The starting design was a 72-residue minibinder that laid two helices against a CdiI immunity protein domain-containing protein from Xanthomonadaceae.

Target sequence: MDHRAAILAKLASFDEPTAPLIDELRSMGWDWTGEPLLVLTAEHFLTVMDRFLSGRLTADQVEEWAENLEQREDVGFASGKEELLDEMLFFLANPSINYGITQESVSRLRQRLLEG

Starting binder: MSEKLRRMLRILLMVIRRHAKIFRVIAEQAEEMEKSEESSLEDIIELIEIVIYYLDKFSDRLEEMEEAVRKQ

The two are predicted to dock like this:
């Protein structure tokens, strides 16, 4: 397995401390080859949203998850859902200029994702 | 233009487009504040601080990209 891809998968699953993972990605430099090594899916978002709604993640943790994945050259979105997932990543990574990360806002985003 | 250069431009465009969207959203908030007449001096200062925050993030991202490109 590609080491960069393994680190990206760990960022997406959000089951371990992310600072060492981010440090490792920085030491590897940018991937100029063009193919995404991680493809974000509705399930990635639903898992994080459900953990937040159940109180297992804080709003700051959800923001951290989204910030770690936003604007990455090696991350793409599931075919057919690119615009929706990119928009959700935008909202979760930038809560201070959007509706914030709350029970209400995450529930609305979750509903949009299930309807898509 | 080489494939590598095209990729570099695509990534730069992705970064620029995201920050353009961020500033557009902030501008829309300022427009709504102007219409509401409920805005205080403190609200305006907070909006300025948000703009500065995102300008700093944008600058940092571009510097990181420039450094990476120069190493090629």
């Amino acid at each position: 397995m590609d080491h960069r891809a393994a680190i990206l998968a760990k960022l997406a699953s959000f089951d371990e401390p992310t600072a060492p993972l981010i440090d490792e990605l920085r030491s590897m430099g940018w991937d100029w080859t063009g193919e995404p090594l991680l493809v974000l899916t509705a399930e990635h978002f639903l898992t994080v949203m459900d953990r937040f709604l159940s109180g297992r993640l804080t709003a700051d943790q959800v923001e951290e998850w989204a910030e770690n994945l936003e604007q990455r050259e090696d991350v793409g979105f599931a075919s057919g859902k690119e615009e929706l997932l990119d928009e959700m990543l935008f909202f979760l990574a930038n809560p201070s200029i959007n509706y914030g990360i709350t029970q209400e806002s995450v529930s609305r985003l979750r509903q949009r994702l299930l309807e898509g | 233009m080489s494939e590598k250069l095209r990729r570099m431009l695509r990534i730069l465009l992705m970064v620029i487009r995201r920050h353009a969207k961020i500033f557009r959203v902030i501008a829309e908030q300022a427009e709504e504040m102007e219409k509401s007449e409920e805005s205080s001096l403190e609200d305006i200062i907070e909006l300025i601080e948000i703009v500065i925050y995102y300008l700093d993030k944008f600058s940092d991202r571009l510097e990181e990209m420039e450094e990476a490109v120069r190493k090629q």

At one end, binder Met8, Ile11, Met65 and Val69 gathered around the target's loop tryptophans, Trp30 and Trp32. In the middle, binder Arg18 and Arg61 met the target's polar stretch around Glu70 and Gln71. At the other end, binder Ile22, Val25 and Tyr54 covered a patch formed by target Phe90, Asn94 and Ile97. All structures and outcomes here came from computational prediction and may not reflect real binding.

## Variant 1: I11M, R61M

Swapping in I11M and R61M was predicted to weaken binding. Binder Met11 lost the contact isoleucine had made with target Trp32. Met61 lay against target Gln71 but gave up arginine's hydrogen bond to that backbone and its contact with Trp30. Either loss could have mattered.

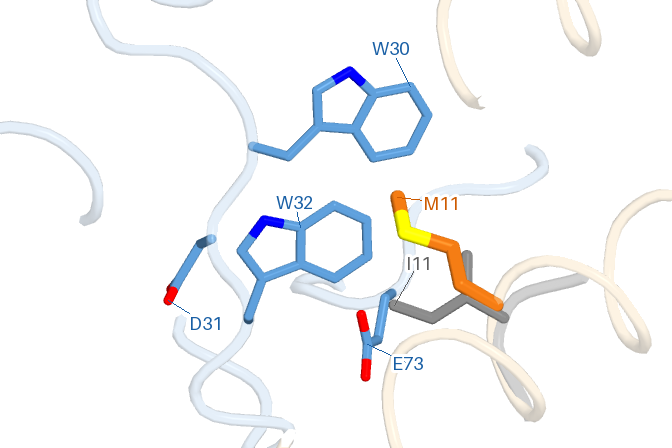
I11M beside target Trp30, Trp32 and Glu73, with the old side chain gray, the new one orange and target residues blue. Only one of the repeated predictions is pictured each time, with dashes for its possible hydrogen bonds; only those that persist from model to model count as bonds in the text.

## Variant 2: R18Y, Y54K, A68N

From what the model said, R18Y, Y54K and A68N likely enhanced binding. Binder Tyr18 gave up salt bridges to target Glu70 and Asp86, but still lay against Glu70, Gln71 and Phe90 and added a hydrogen bond to Asn94. Binder Lys54 kept tyrosine's bond to target Asn94, while Asn68 bonded to the backbone of target Trp30 and reached Trp32. The added hydrogen bonds may have helped, though no mutation was tested alone. This became the working design.

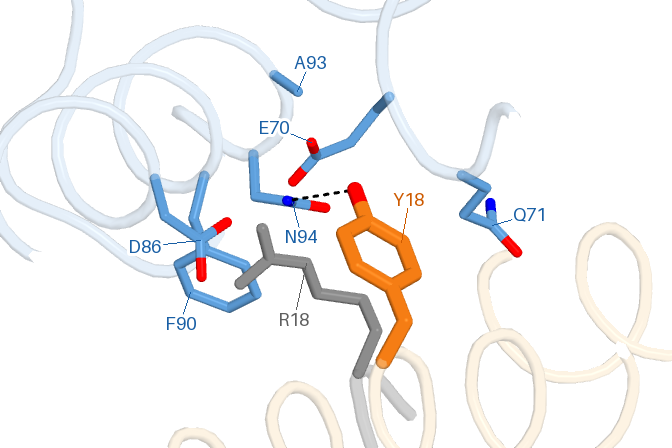
R18Y among target Glu70, Gln71, Asp86, Phe90 and Asn94.

## Variant 3: I11L, I22A, V25I

For predicted binding, I11L, I22A and V25I were unfavorable. Binder Leu11 and Ile25 kept their predecessors' partners. Ile22, however, had nestled against target Phe90, Asn94 and Ile97, and alanine hardly reached that patch, making lost hydrophobic cover a plausible cause.

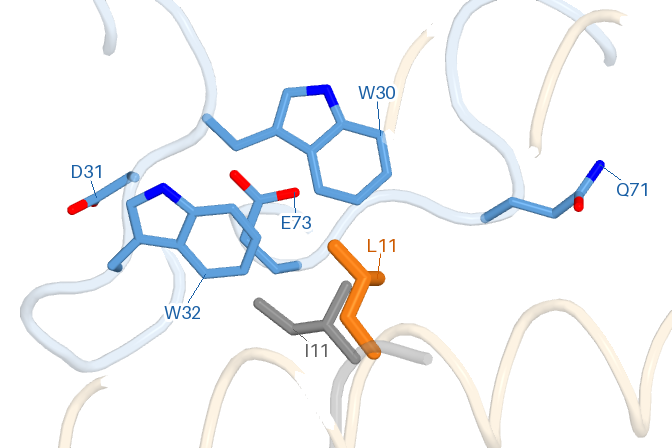
I11L next to target Trp30, Trp32 and Glu73.

## Variant 4: H19K, K54I, V69P

The H19K, K54I and V69P variant was thought to be far less able to bind. The model could not place it reliably, so no new contacts could be read. Previously, binder His19 and Lys54 had hydrogen-bonded to target Gln71 and Asn94 respectively, and Val69 had touched target Trp32. Isoleucine cannot supply such a bond, and proline may have disrupted the second helix.

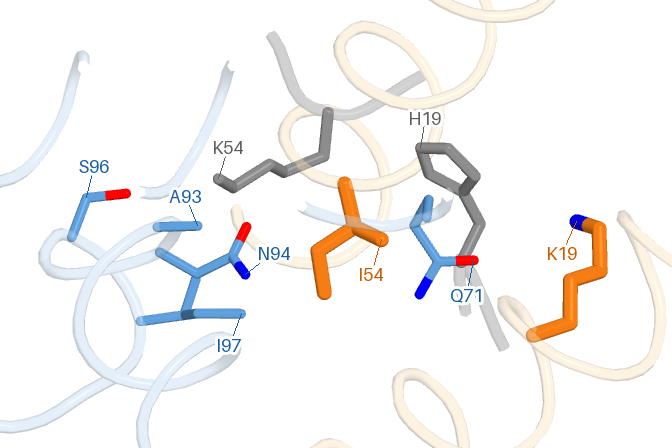
K54I and H19K with target Gln71, Asn94 and Ile97.

## Variant 5: M14Y, H19Q

With M14Y and H19Q, predicted binding went sharply downward. Binder Tyr14 kept methionine's contact with target Gln71 but lost Arg72, and Gln19 did not maintain histidine's hold on target Gln71. Binder Tyr18 also lost its bond to target Asn94, suggesting that the bulky ring at 14 may have unsettled the central contacts.

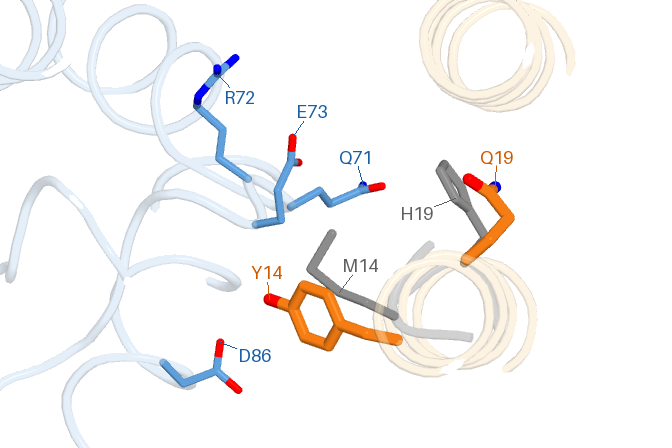
M14Y and H19Q near target Gln71 and Arg72.

## Variant 6: R7Y, K54M, R61Y

Introducing R7Y, K54M and R61Y was expected to leave a much weaker binder. Binder Tyr7 bonded to the target backbone at Asp31 instead of Glu73. Met54 traded the hydrogen bond to target Asn94 for contact with Ile97, and Tyr61 lost both target Trp30 and the Gln71 backbone bond. Greasier side chains seemed poor substitutes for the donors at 54 and 61.

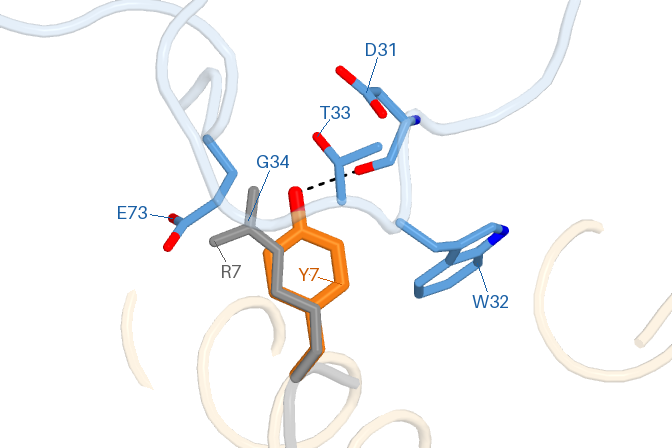
R7Y beside target Asp31, Trp32, Gly34 and Glu73.

## Variant 7: I50L, R61E, Q72N

According to the model, I50L, R61E and Q72N likely diminished binding greatly. Binder Leu50 shifted from target Ser96 to Ile97, and the shorter Asn72 let go of target Trp32. Binder Glu61 hydrogen-bonded to target Gln71 but lost Trp30. It removed a like-charge pairing with target Arg72, yet brought negative charge toward an otherwise acidic loop, which may have cost more.

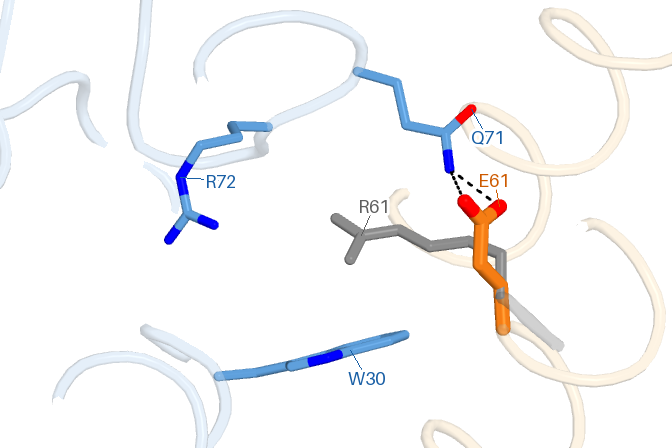
R61E with target Trp30, Gln71 and Arg72.

## Variant 8: H19Y, K21D, M65L

H19Y, K21D and M65L came out unfavorable for modelled binding. Binder Tyr19 preserved the bond to target Gln71, and Leu65 still touched both target tryptophans. Binder Asp21 only grazed target Phe90, where lysine had rested, and its charge was probably ill suited to the target's nearby Asp86 and Glu87.

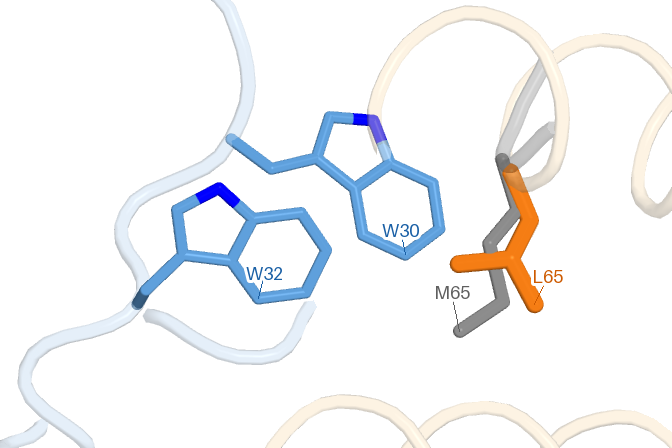
M65L against target Trp30 and Trp32.

## Variant 9: K21R, Q29E

The K21R and Q29E variant was predicted to bind about as well as the working design and was not kept. Binder Arg21 stayed on target Phe90 and added a salt bridge to Asp86. Glu29, lacking glutamine's donor group, lost the bond to the backbone of target Ile97. Gain and loss may have cancelled.

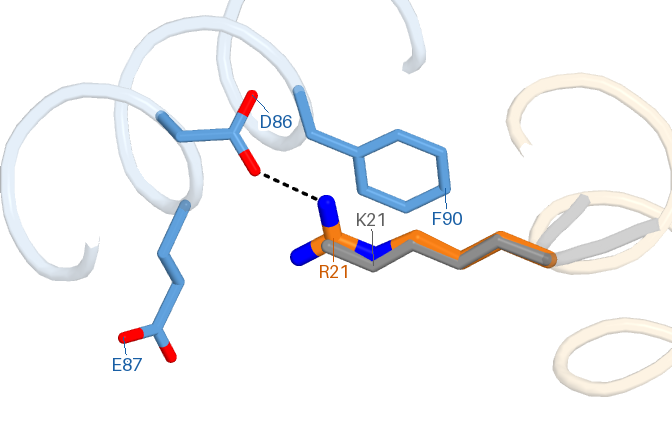
K21R near target Asp86, Glu87 and Phe90.

## Variant 10: I50S, Q72L

Under I50S and Q72L, computed binding moved downward. Binder Leu72 touched target Trp32 as glutamine had, but little Ser50 scarcely reached target Ser96, where isoleucine had sat. Binder Arg61 and Val69 also slipped off target Trp30 and Trp32 respectively, so both ends may have loosened.

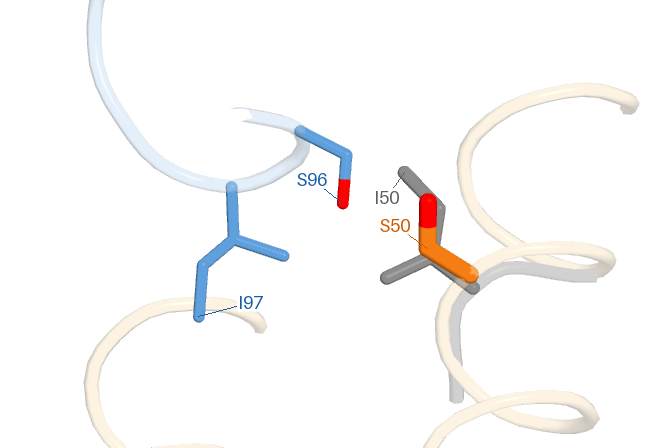
I50S beside target Ser96 and Ile97.

## Variant 11: M14D, Q29K

Swapping in M14D and Q29K was predicted to give a stronger binder. Binder Lys29 donated a hydrogen bond to the backbone of target Ser96, replacing glutamine's to Ile97. Asp14 gave up most of methionine's contact with target Gln71 and Arg72, while binder Val15 took over from His19 against target Gln71. These exchanges did not clearly explain the gain. The variant became the working design.

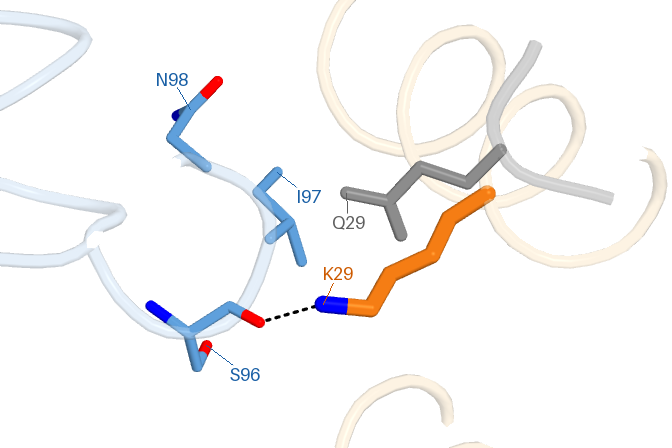
Q29K by target Ser96, Ile97 and Asn98.

## Variant 12: R7M, K21E, Q72M

From the model's account, R7M, K21E and Q72M likely reduced binding. Binder Met7 lay along target Trp32, Thr33 and Gly34 but could not make arginine's backbone hydrogen bonds. Binder Met72 and Glu21 kept target Trp32 and Phe90 respectively, though Glu21 again put an acid near the target's acidic helix. Lost bonds or repulsion could have been responsible.

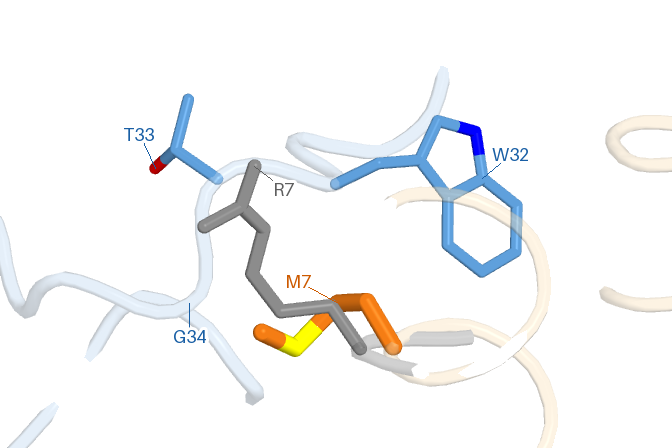
R7M along target Trp32, Thr33 and Gly34.

## Variant 13: I11F, K57G

I11F and K57G were strongly unfavorable for predicted binding. Binder Phe11 kept isoleucine's partners and spread onto target Gln71 and Arg72, while binder Arg61 lost its salt bridge to target Glu73, perhaps through crowding. Gly57 erased lysine's salt bridge to target Glu70 and may have destabilized the binder's helix.

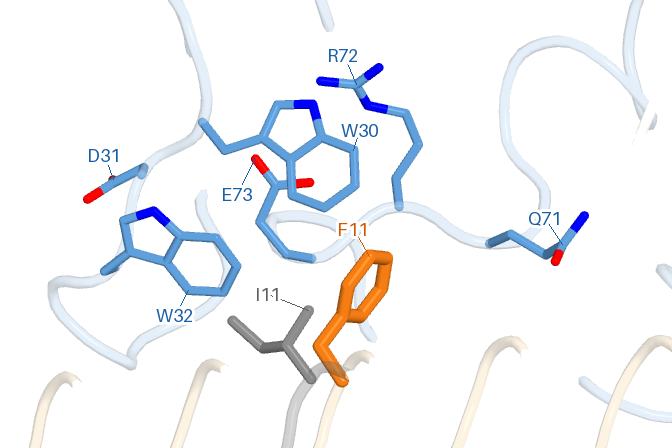
I11F among target Trp30, Trp32, Gln71, Arg72 and Glu73.

## Variant 14: M8F, I26K, K29M

The M8F, I26K and K29M variant was expected to be much less able to bind. Binder Phe8 added target Trp30 to its contact with Trp32, but Ile11 lost target Trp32, possibly displaced by the ring. Binder Lys26 left target Ile97 and just brushed Pro95. Met29 touched target Ser96 and Ile97 without lysine's backbone bond.

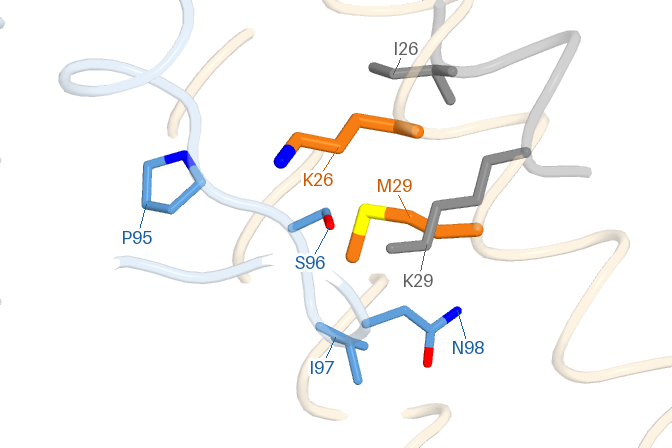
K29M and I26K near target Pro95, Ser96 and Ile97.

## Variant 15: D14P, I50E, R61M

With D14P, I50E and R61M, modelled binding fell steeply. Binder Pro14 stayed as marginal to the interface as aspartate but may have distorted the first helix. Glu50 turned contact with target Ser96 into a hydrogen bond. Met61 forfeited arginine's contact with target Trp30, bonds to Gln71 and salt bridge to Glu73, probably a serious loss.

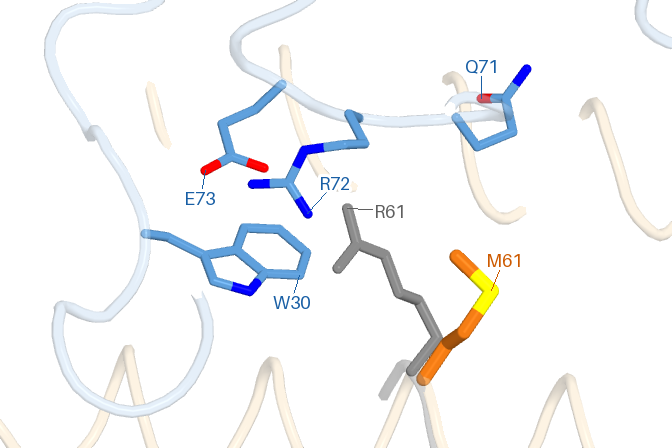
R61M with target Trp30, Gln71, Arg72 and Glu73.

## Variant 16: R7I, I50L, R61L

Introducing R7I, I50L and R61L was computed to leave a weaker binder. Binder Ile7 stayed against target Trp32 and Thr33, Leu50 added target Ile97 to Ser96, and Leu61 touched target Trp30 and Gln71. Both arginines' hydrogen bonds were gone, however, as was the salt bridge to target Glu73. Nonpolar contact apparently did not compensate.

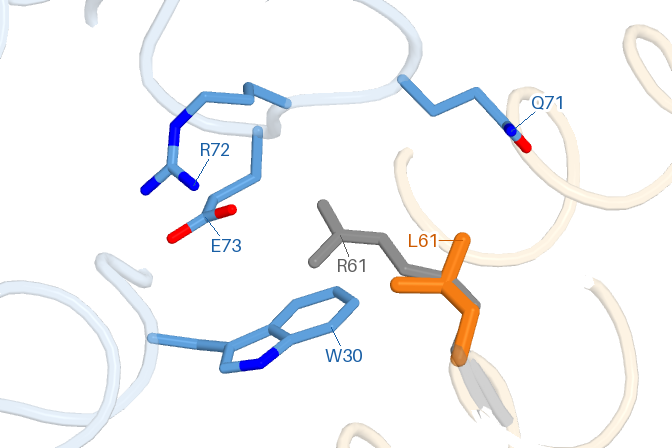
R61L beside target Trp30, Gln71, Arg72 and Glu73.

## Variant 17: R7S, K21R, I26A

By the model's reckoning, R7S, K21R and I26A likely enhanced binding. Binder Ser7 lost target Thr33 but kept a hydrogen bond to the Trp32 backbone. Arg21 again bridged to target Asp86, this time with a donor still present at binder position 29. Ala26 largely withdrew from target Ile97, suggesting that this contact was dispensable. The salt bridge was a plausible contributor, though not isolated. This became the working design.

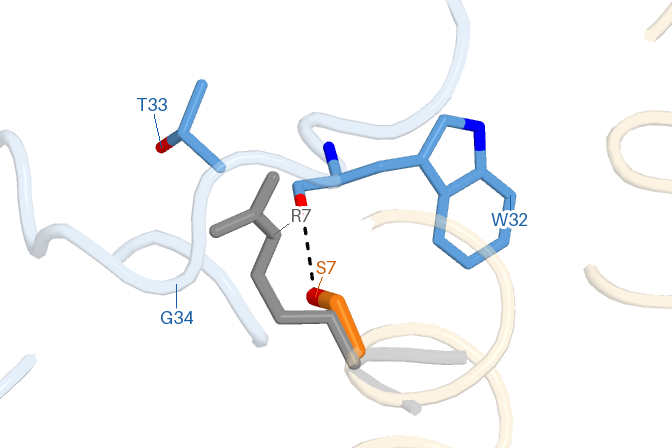
R7S next to target Trp32, Thr33 and Gly34.

## Variant 18: Y18S, K29R, R61K

Y18S, K29R and R61K proved highly unfavorable for predicted binding. Binder Ser18 held only target Gln71, abandoning tyrosine's contact with Phe90 and bonds to Glu70 and Asn94. Arg29 moved its backbone bond from target Ser96 to Asn98. Lys61 kept target Trp30 and the Gln71 backbone but missed Glu73. Removing the central ring may have hurt most.

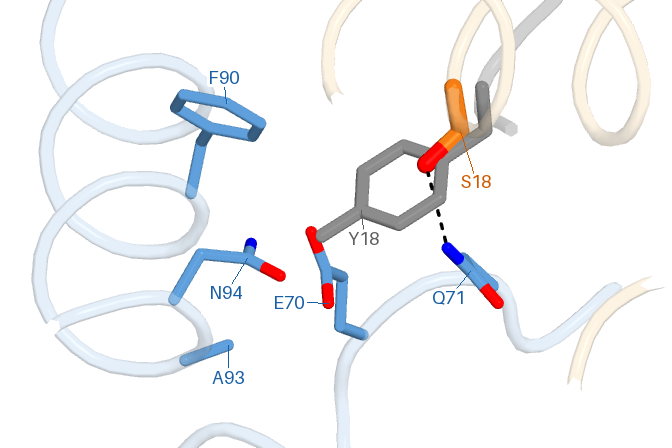
Y18S among target Glu70, Gln71, Phe90 and Asn94.

## What the target wanted

Variant 17 was the best overall, predicted to bind far better than the start and with a confidently modelled interface. It carried R7S, M14D, R18Y, K21R, I26A, Q29K, Y54K and A68N.

Final binder: MSEKLRSMLRILLDVIRYHARIFRVAAEKAEEMEKSEESSLEDIIELIEIVIYKLDKFSDRLEEMEENVRKQ

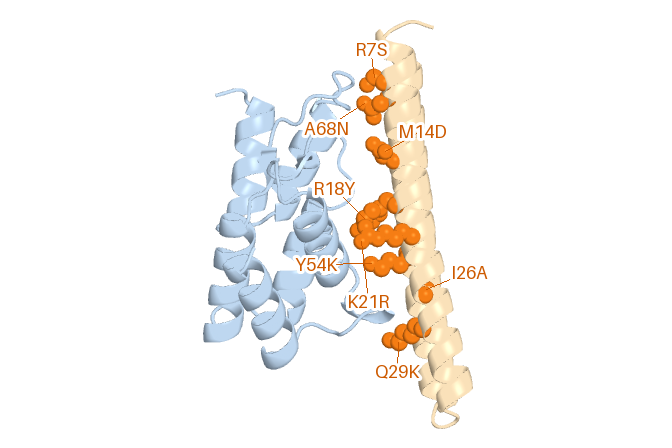
The final complex, with the target pale blue, the binder pale orange and side chains changed from the start as orange spheres.

Because mutations came in groups, the preferences at single positions remained inferences. Around target Trp30 and Trp32, the predictions favored medium-sized hydrophobic side chains at binder positions 8, 11, 15, 65 and 69, particularly isoleucine at 11, with Ser7 and Asn68 bonding to the loop's backbone. Near target Phe90, Ser96 and Ile97, they favored keeping binder Ile22, Val25 and Ile50, with Lys29 as a backbone donor.

In the center, they favored binder Tyr18, whose ring and hydroxyl linked target Glu70, Phe90 and Asn94. Around it they favored positive side chains: binder Arg21, Lys54, Lys57 and Arg61 paired with target Asp86, Glu67, Glu70 and Glu73 respectively, and Lys54 also bonded to target Asn94. Every variant that replaced binder Arg61 was predicted to bind less well.

The predictions argued against acids at binder positions 21 and 61, purely nonpolar side chains at 7 and 54, bulky rings at 8, 11 and 14, small residues at 18, 22 and 50, and proline or glycine within the helices.